The target was a bacterial cupin domain-containing protein, with the sequence: MSERDVFPDFIRALPMVDSPLASLRGWMLQTGQALAMFYEIPDGVDVPEHAHGAQWGVVLEGSIDFTIGGETRTYGRGDAYFVPDDVAHSAVIHPGYVGIDVFADADRYRPREED

The starting binder was a nanobody of 126 residues: EVQLQASGGGLVQAGGSLRLSCAASGRTLSDYVMAWFRQAPGKEREFVTAIGRSPRSTSYTDSVKGRFTISRDNAKNTVYLEMNSLKPEDTAVYYCATGTYDFLFVARKTDGLLYWGQGTQVTVSS

Here is the predicted structure of the unmutated complex.
């Protein structure tokens, strides 16, 4: 077990999000009511402005510059953020980010199909 | 596998409104990210807006925010673009396209989209 692994094996065994970004890892815990996403984004990513149902999250490692409703803040380890329902937001996710996002839209993302 | 048909274009005066439709056949749209792009003469095709698998997930290019609204009707297998307060700069052929990836990263770029429909002309006169 690597000392740098934030998420334990049972989380890493969840279905992986279907994403074309080779280094992005997102493990998905989907219910009928919500989606929890466990993210490792070692190369970072710029997230264009968009909107959807409410989103709550917490930074476990690294940082994110989150623009929510036109206001930008930097969130680091231990900081939580809340995006209210239908509020426009964008982000700069810095390299080394590890975090958890919970989406009120249970169908926000779909899992990658295994061969 | 997916065939897309964009329609609803036409000639309209500046300040006017149009509603574009993108109907799909072959597969159900509910599993797909949908996007609208436009291409003016002599320019590259550019992103206008996208809607995710969840119909509440939307993204817009800056120049259309507050004027254009994307929506989807999964029962009719159709995506709509309501265009209000139209400007001459909106004149272009409008294309709809689909992708299987989350629009968060990909639907804003042409290389992330799998299927493209035929375009519909929108002309906004002064």
């Amino acid at each position: 077990m690597s000392e740098r692994d934030v998420f334990p094996d049972f989380i890493r065994a969840l279905p992986m999000v279907d994403s074309p970004l080779a280094s992005l890892r997102g493990w998905m815990l989907q219910t009928g009511q919500a989606l929890a996403m466990f993210y490792e984004i070692p190369d970072g990513v710029d997230v264009p402005e968009h909107a959807h149902g409410a989103q709550w999250g917490v930074v476990l490692e690294g940082s994110i510059d989150f623009t929510i409703g036109g206001e930008t803040r930097t969130y680091g380890r231990g900081d939580a953020y809340f995006v209210p329902d239908d509020v426009a937001h964008s982000a700069v996710i810095h390299p080394g980010y590890v975090g958890i996002d919970v989406f009120a839209d249970a169908d926000r993302y779909r899992p990658r199909e295994e061969d | 596998e997916v065939q897309l048909q964009a329609s609803g274009g036409g000639l309209v005066q500046a300040g006017g409104s149009l509603r574009l439709s993108c109907a799909a056949s072959g597969r159900t749209l509910s599993d797909y990210v949908m996007a609208w792009f436009r291409q003016a003469p002599g320019k590259e095709r550019e992103f206008v807006t996208a809607i995710g698998r969840s119909p509440r997930s939307t993204s817009y290019t800056d120049s259309v925010k507050g004027r254009f609204t994307i929506s989807r009707d999964n029962a009719k297998n159709t995506v709509y673009l309501e265009m209000n307060s139209l400007k001459p700069e909106d004149t272009a052929v409008y294309y709809c396209a689909t992708g299987t990836y989350d629009f968060l990263f990909v639907a804003r770029k042409t290389d992330g989209l799998l299927y493209w429909g035929q375009g519909t002309q929108v002309t906004v006169s002064s």

The site on the target consisted mostly of loops, with Tyr39 and Val45 contributed by strands. It included a largely nonpolar stretch from Val17 to Leu24, the segment from Pro48 to Gly53, the acidic pair Asp85 and Asp86, and a highly charged run from Asp105 to Arg110. The nanobody faced it chiefly with CDR2 and CDR3. Both chains are numbered sequentially, without an antibody numbering scheme. Nothing was tested at the bench: all structures and effects on binding are model predictions.

Each variant was made from the working design, the best found up to that point, and compared with it. The substitution R56Y, in CDR2, lowered predicted affinity. The binder's Arg56 had formed salt bridges with the target's Asp85 and Asp105, which a neutral tyrosine cannot do. Lost charge pairing was the likely cause, although the variant could not be placed reliably on the target.

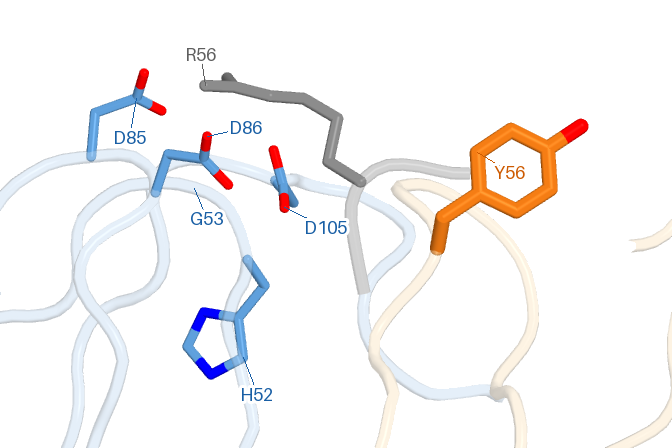
R56Y near the target's Asp85, Asp86 and Asp105, with the old side chain in gray, the new one in orange and target residues in blue. The close-ups each come from a single predicted structure, whose polar contacts are dashed; the text follows the consensus of the predictions, so the two can differ.

The CDR2 pair S54G and S59D ranked worse. The binder's Ser54 had only grazed the target's Asp105 and Asp107, whereas Ser59 had hydrogen-bonded to the backbone of Glu49 and rested against His50. Aspartate may have been repelled by Glu49, or glycine may have loosened the loop. With no dependable pose and no single substitutions to compare, the two effects could not be separated.

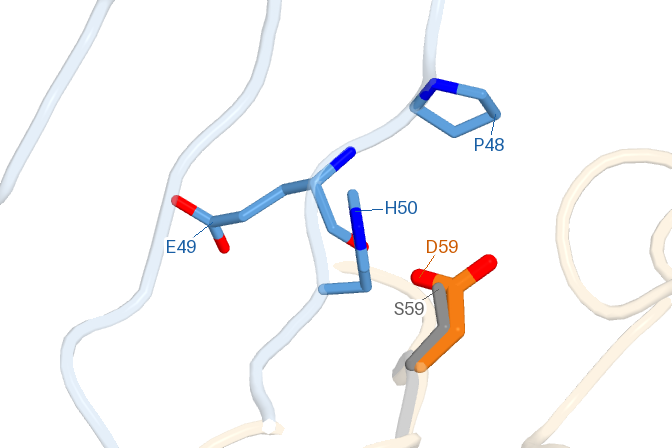
S59D beside the target's Pro48, Glu49 and His50, with the variant laid onto the earlier design's pose.

Predicted affinity fell with S57G, also in CDR2. The binder's Ser57 had made only slight contact with the target's Ala51, His52 and Arg108, so lost contacts explained little. Added backbone flexibility was a possible reason, but the variant's placement was uncertain.

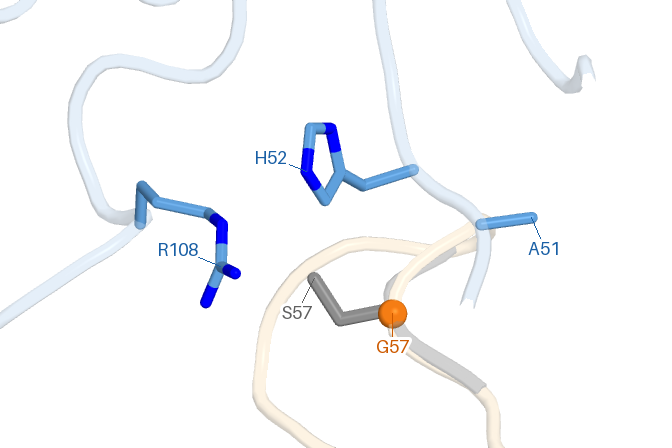
S57G near the target's Ala51, His52 and Arg108, superimposed on the earlier design's pose.

A variant combining T58D in CDR2 with R108L in CDR3 ranked worse and gave no reliable pose. The binder's Thr58 had shared a backbone hydrogen bond with the target's Ala51, and the binder's Arg108 had lain against Pro48. Aspartate could in principle keep a backbone bond, and leucine can pack against proline, so the contacts pointed to neither substitution.

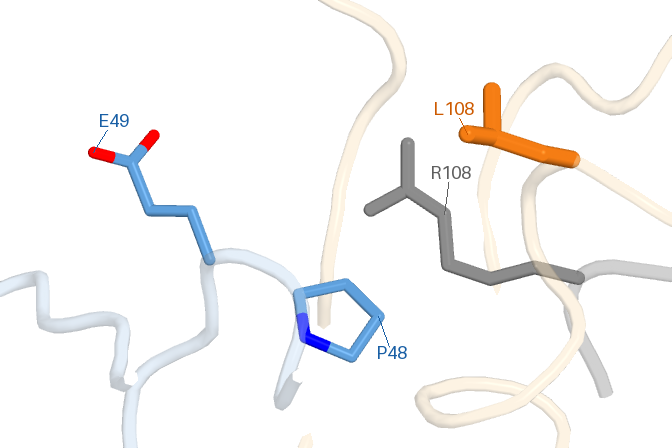
R108L near the target's Pro48 and Glu49, overlaid on the earlier design's pose.

With D102M, in CDR3, predicted affinity was lower. The binder's Asp102 had formed a salt bridge with the target's Arg108 and leaned on Tyr109. Methionine offered no charge and little hydrogen bonding to these neighbors, which may be why no clear binding mode emerged.

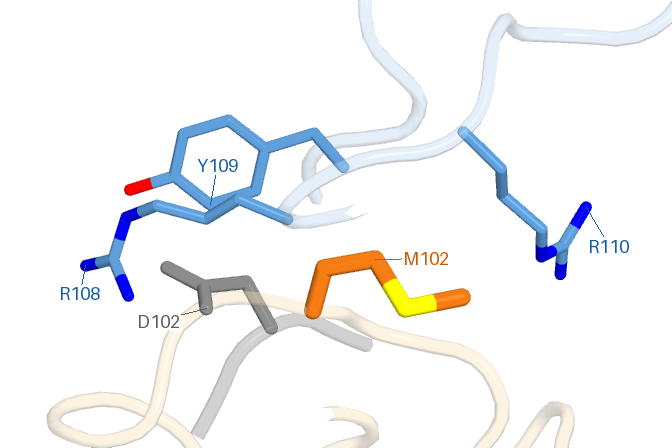
D102M beside the target's Arg108, Tyr109 and Arg110.

S57E raised predicted affinity. Where the binder's serine had hardly reached the target, the longer glutamate packed against His52 and formed a salt bridge with the target's Arg108. These gains apparently outweighed a lost contact between the binder's Leu104 and the target's His50. The variant became the working design, and in it the binder's Asp102 paired with the target's Arg110 instead of Arg108.

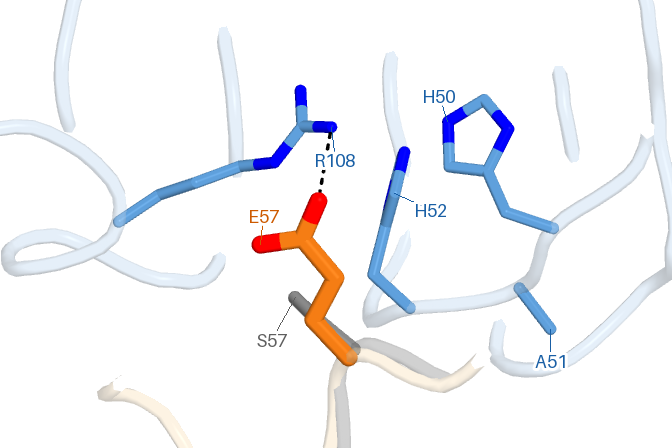
S57E among the target's His50, Ala51, His52 and Arg108.

The CDR3 substitution F105L ranked worse than this new working design. The binder's Phe105 had covered the target's Leu21, Val45 and Pro48. Leucine is also hydrophobic, but it is smaller and lacks a flat ring, so it probably spanned this patch less well. Its own contacts could not be established.

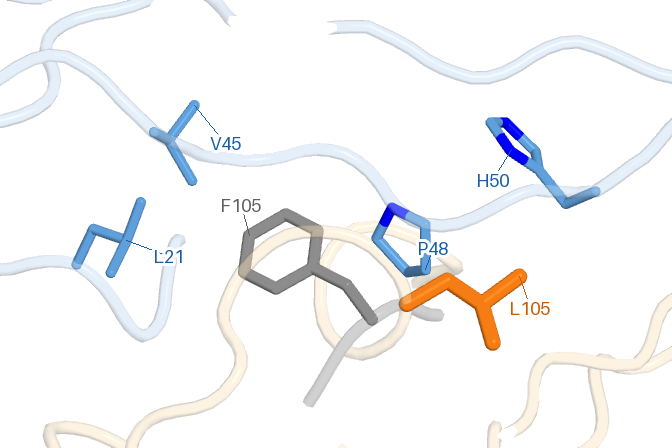
F105L near the target's Leu21, Val45, Pro48 and His50.

Predicted affinity fell steeply with F103K. The binder's Phe103, in CDR3, had nestled among the target's Val17, Ser19, Leu24 and Tyr109. The variant had no trustworthy pose, but exchanging an aromatic ring for a charge in such nonpolar surroundings would be expected to cost both packing and the energy of stripping water from the lysine.

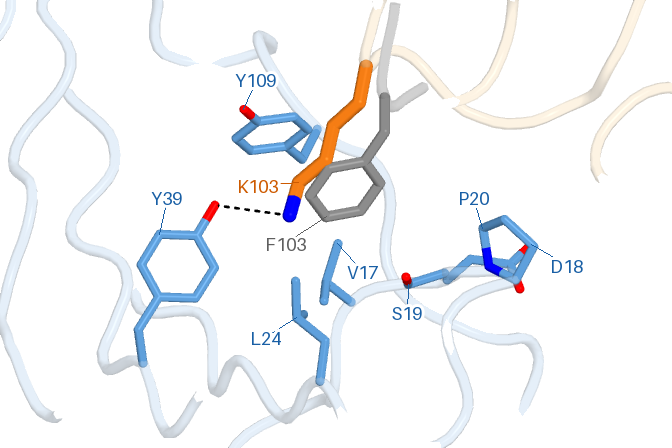
F103K among the target's Val17, Ser19, Leu24, Tyr39 and Tyr109.

D102K ranked far worse. The binder's Asp102 had touched the target's Tyr109 and held Arg110 through both a salt bridge and a hydrogen bond to its backbone. Lysine reversed the charge beside two target arginines, presumably turning attraction into repulsion, and the complex could no longer be modelled with confidence.

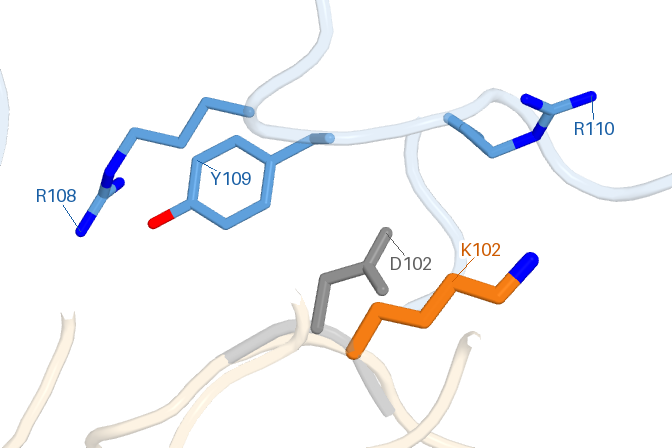
D102K beside the target's Arg108, Tyr109 and Arg110.

For D102L, predicted affinity was lower and the pose again unresolved. Leucine is close to aspartate in shape, but its side chain could make neither polar link to the target's Arg110. Together with the methionine result, this suggested that nonpolar packing was a poor replacement for polar contacts here.

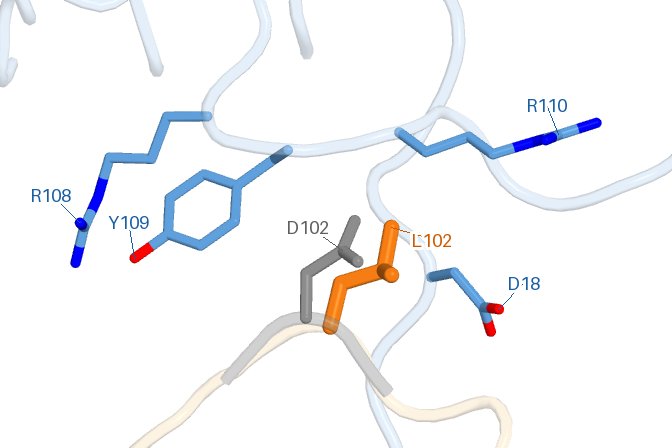
D102L near the target's Asp18, Arg108, Tyr109 and Arg110.

F105I and R108Y, made together in CDR3, lowered predicted affinity and left the binder's position uncertain. Isoleucine removed the ring that had lain over the target's Leu21, Val45 and Pro48, while tyrosine replaced the binder arginine that also met Pro48. The result was consistent with F105L, though either substitution could have been responsible.

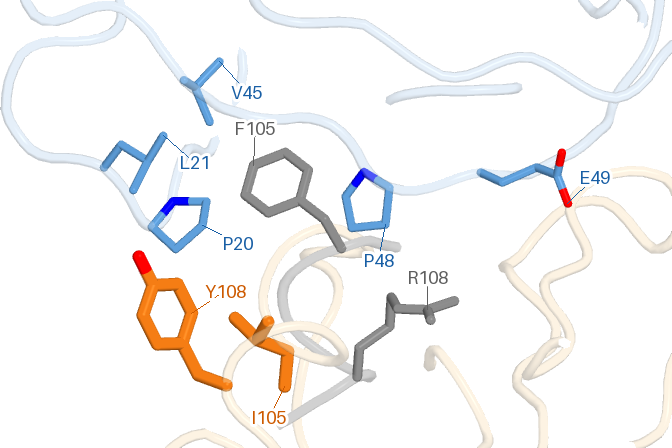
F105I and R108Y near the target's Pro20, Leu21, Val45, Pro48 and Glu49, laid onto the earlier design's pose.

R56T brought a large fall in predicted affinity. In the working design, the binder's Arg56 had bridged the target's Asp85 and Asp86. Threonine is short and neutral, and the variant found no convincing pose. Since both a large and a small uncharged replacement had lost ground, the positive charge seemed to be what mattered.

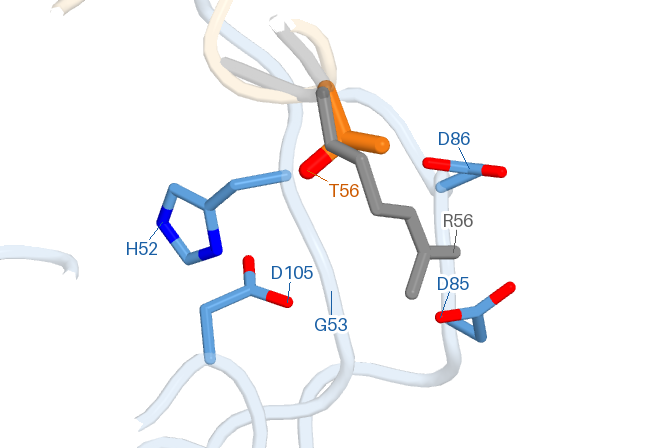
R56T near the target's Asp85, Asp86 and Asp105, superimposed on the earlier design's pose.

The combination of V33A in CDR1 and the reversion E57S ranked worse. Binder position 33 made no lasting target contact with either side chain. Serine at 57 gave up the packing with His52 and the salt bridge to the target's Arg108. The binder's Asp102 also lost its hydrogen bond to the Arg110 backbone, and Phe105 its contact with Pro48. This agreed with the earlier gain from S57E, although V33A may have contributed.

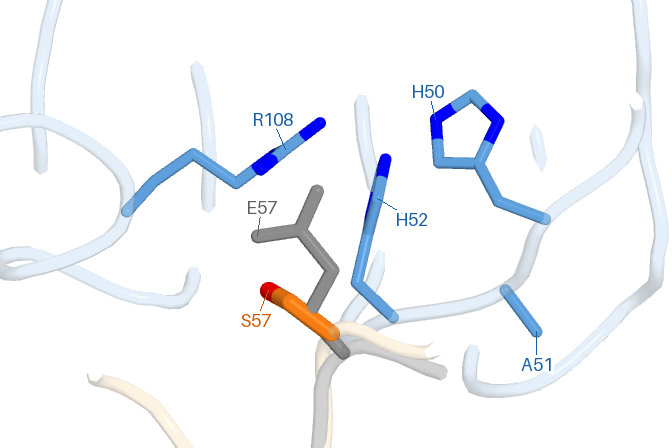
E57S beside the target's His50, Ala51, His52 and Arg108.

Predicted affinity rose sharply when Y32L in CDR1 was combined with D102S. The binder's Tyr32 had made no steady contact, and Leu32 only brushed the target's Arg110. Ser102 gave up the salt bridge to Arg110 but kept the hydrogen bond to its backbone and the contact with Tyr109. It also hydrogen-bonded to the target's Asp18 through both backbone and side chain. A small neutral hydroxyl can approach a carboxylate that would repel aspartate, which offered a plausible explanation, but neither substitution was tried alone.

The surrounding interface shifted as well. The binder's Asp31 settled against the target's Arg110, Arg53 bonded to the Tyr109 backbone, and Ser54 met Asp105, while the binder's Phe105 left Leu21 and Val45. Both substitutions joined Glu57 in the working design.

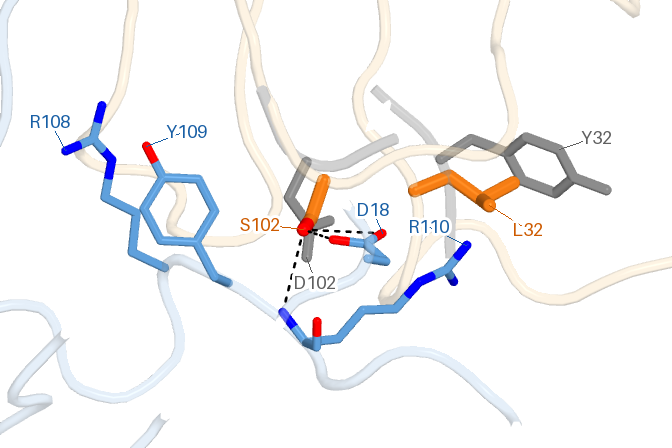
D102S and Y32L, shown with the target's Asp18, Arg108, Tyr109 and Arg110.

With S102W, predicted affinity was much lower. The binder's Ser102 had linked the target's Asp18 on one side to Tyr109 and Arg110 on the other. Tryptophan was probably too bulky for that space and lacked the hydroxyl, though no reliable pose was available to confirm this.

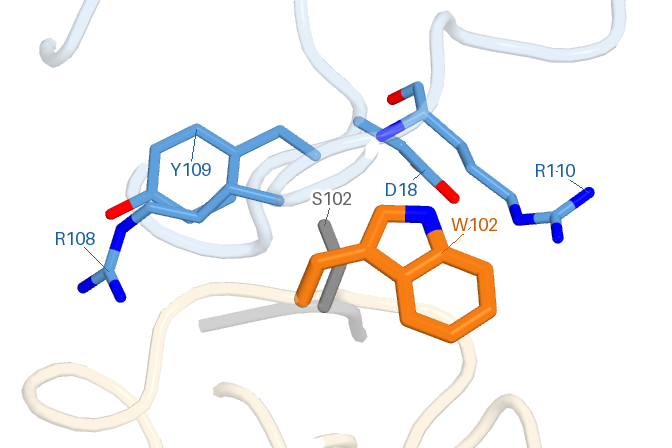
S102W among the target's Asp18, Arg108, Tyr109 and Arg110.

Y101T, in CDR3, ranked better and was carried forward. The binder's Tyr101 had rested on the target's Ser19 and Pro20, whereas Thr101 formed a hydrogen bond to the backbone of Asp18. Elsewhere, the binder's Asp31 lost its packing against the target's Arg110, though the two were joined by a salt bridge. A compact polar residue apparently suited this loop better than a large ring.

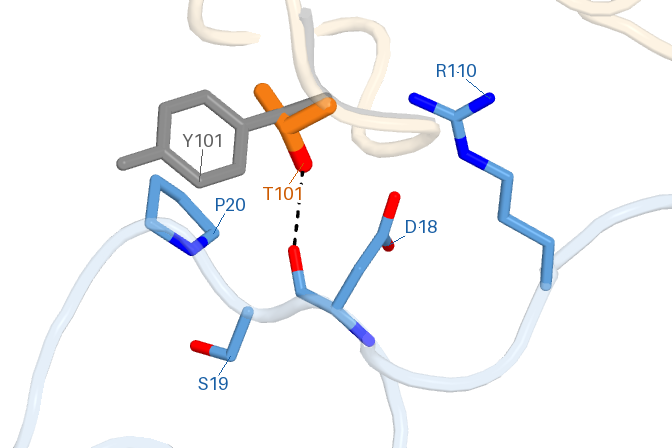
Y101T near the target's Asp18, Ser19, Pro20 and Arg110.

The best design overall thus carried Y32L, S57E, Y101T and D102S. Its predicted affinity was much higher than that of the starting nanobody, and its interface was modelled with confidence. Its sequence was: EVQLQASGGGLVQAGGSLRLSCAASGRTLSDLVMAWFRQAPGKEREFVTAIGRSPRETSYTDSVKGRFTISRDNAKNTVYLEMNSLKPEDTAVYYCATGTTSFLFVARKTDGLLYWGQGTQVTVSS

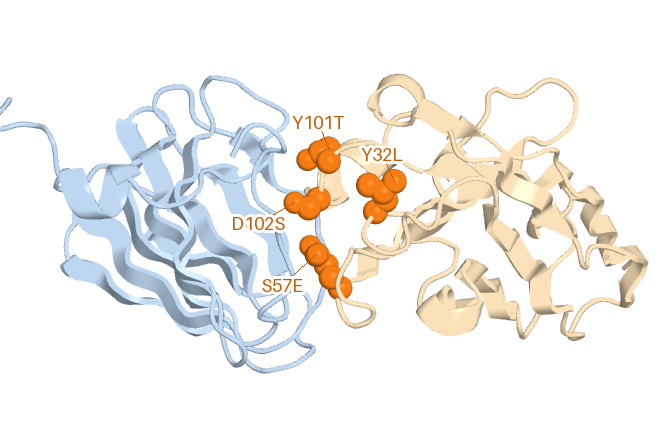
The final complex, with the target in pale blue, the binder in pale orange and the side chains that differ from the start as orange spheres.

For this target, the predictions favored complementary charges in CDR2: arginine at binder position 56 for the target's Asp85 and Asp86, and glutamate at 57 for its Arg108 and His52. Beside them, the binder's Thr58 and Ser59 held the target backbone at Ala51 and Glu49. In CDR3 they favored small hydroxyl-bearing residues at 101 and 102, bonded to the target's Asp18, with Ser102 supported only in combination with Leu32. Phenylalanine was preferred at binder positions 103 and 105, covering the nonpolar surface around the target's Val17, Pro20, Leu24 and Pro48. The changes to avoid, by the same predictions, were a neutral residue at 56, glycine at 57, a hydrophobic, bulky or positive side chain at 102, lysine at 103 and a smaller aliphatic side chain at 105.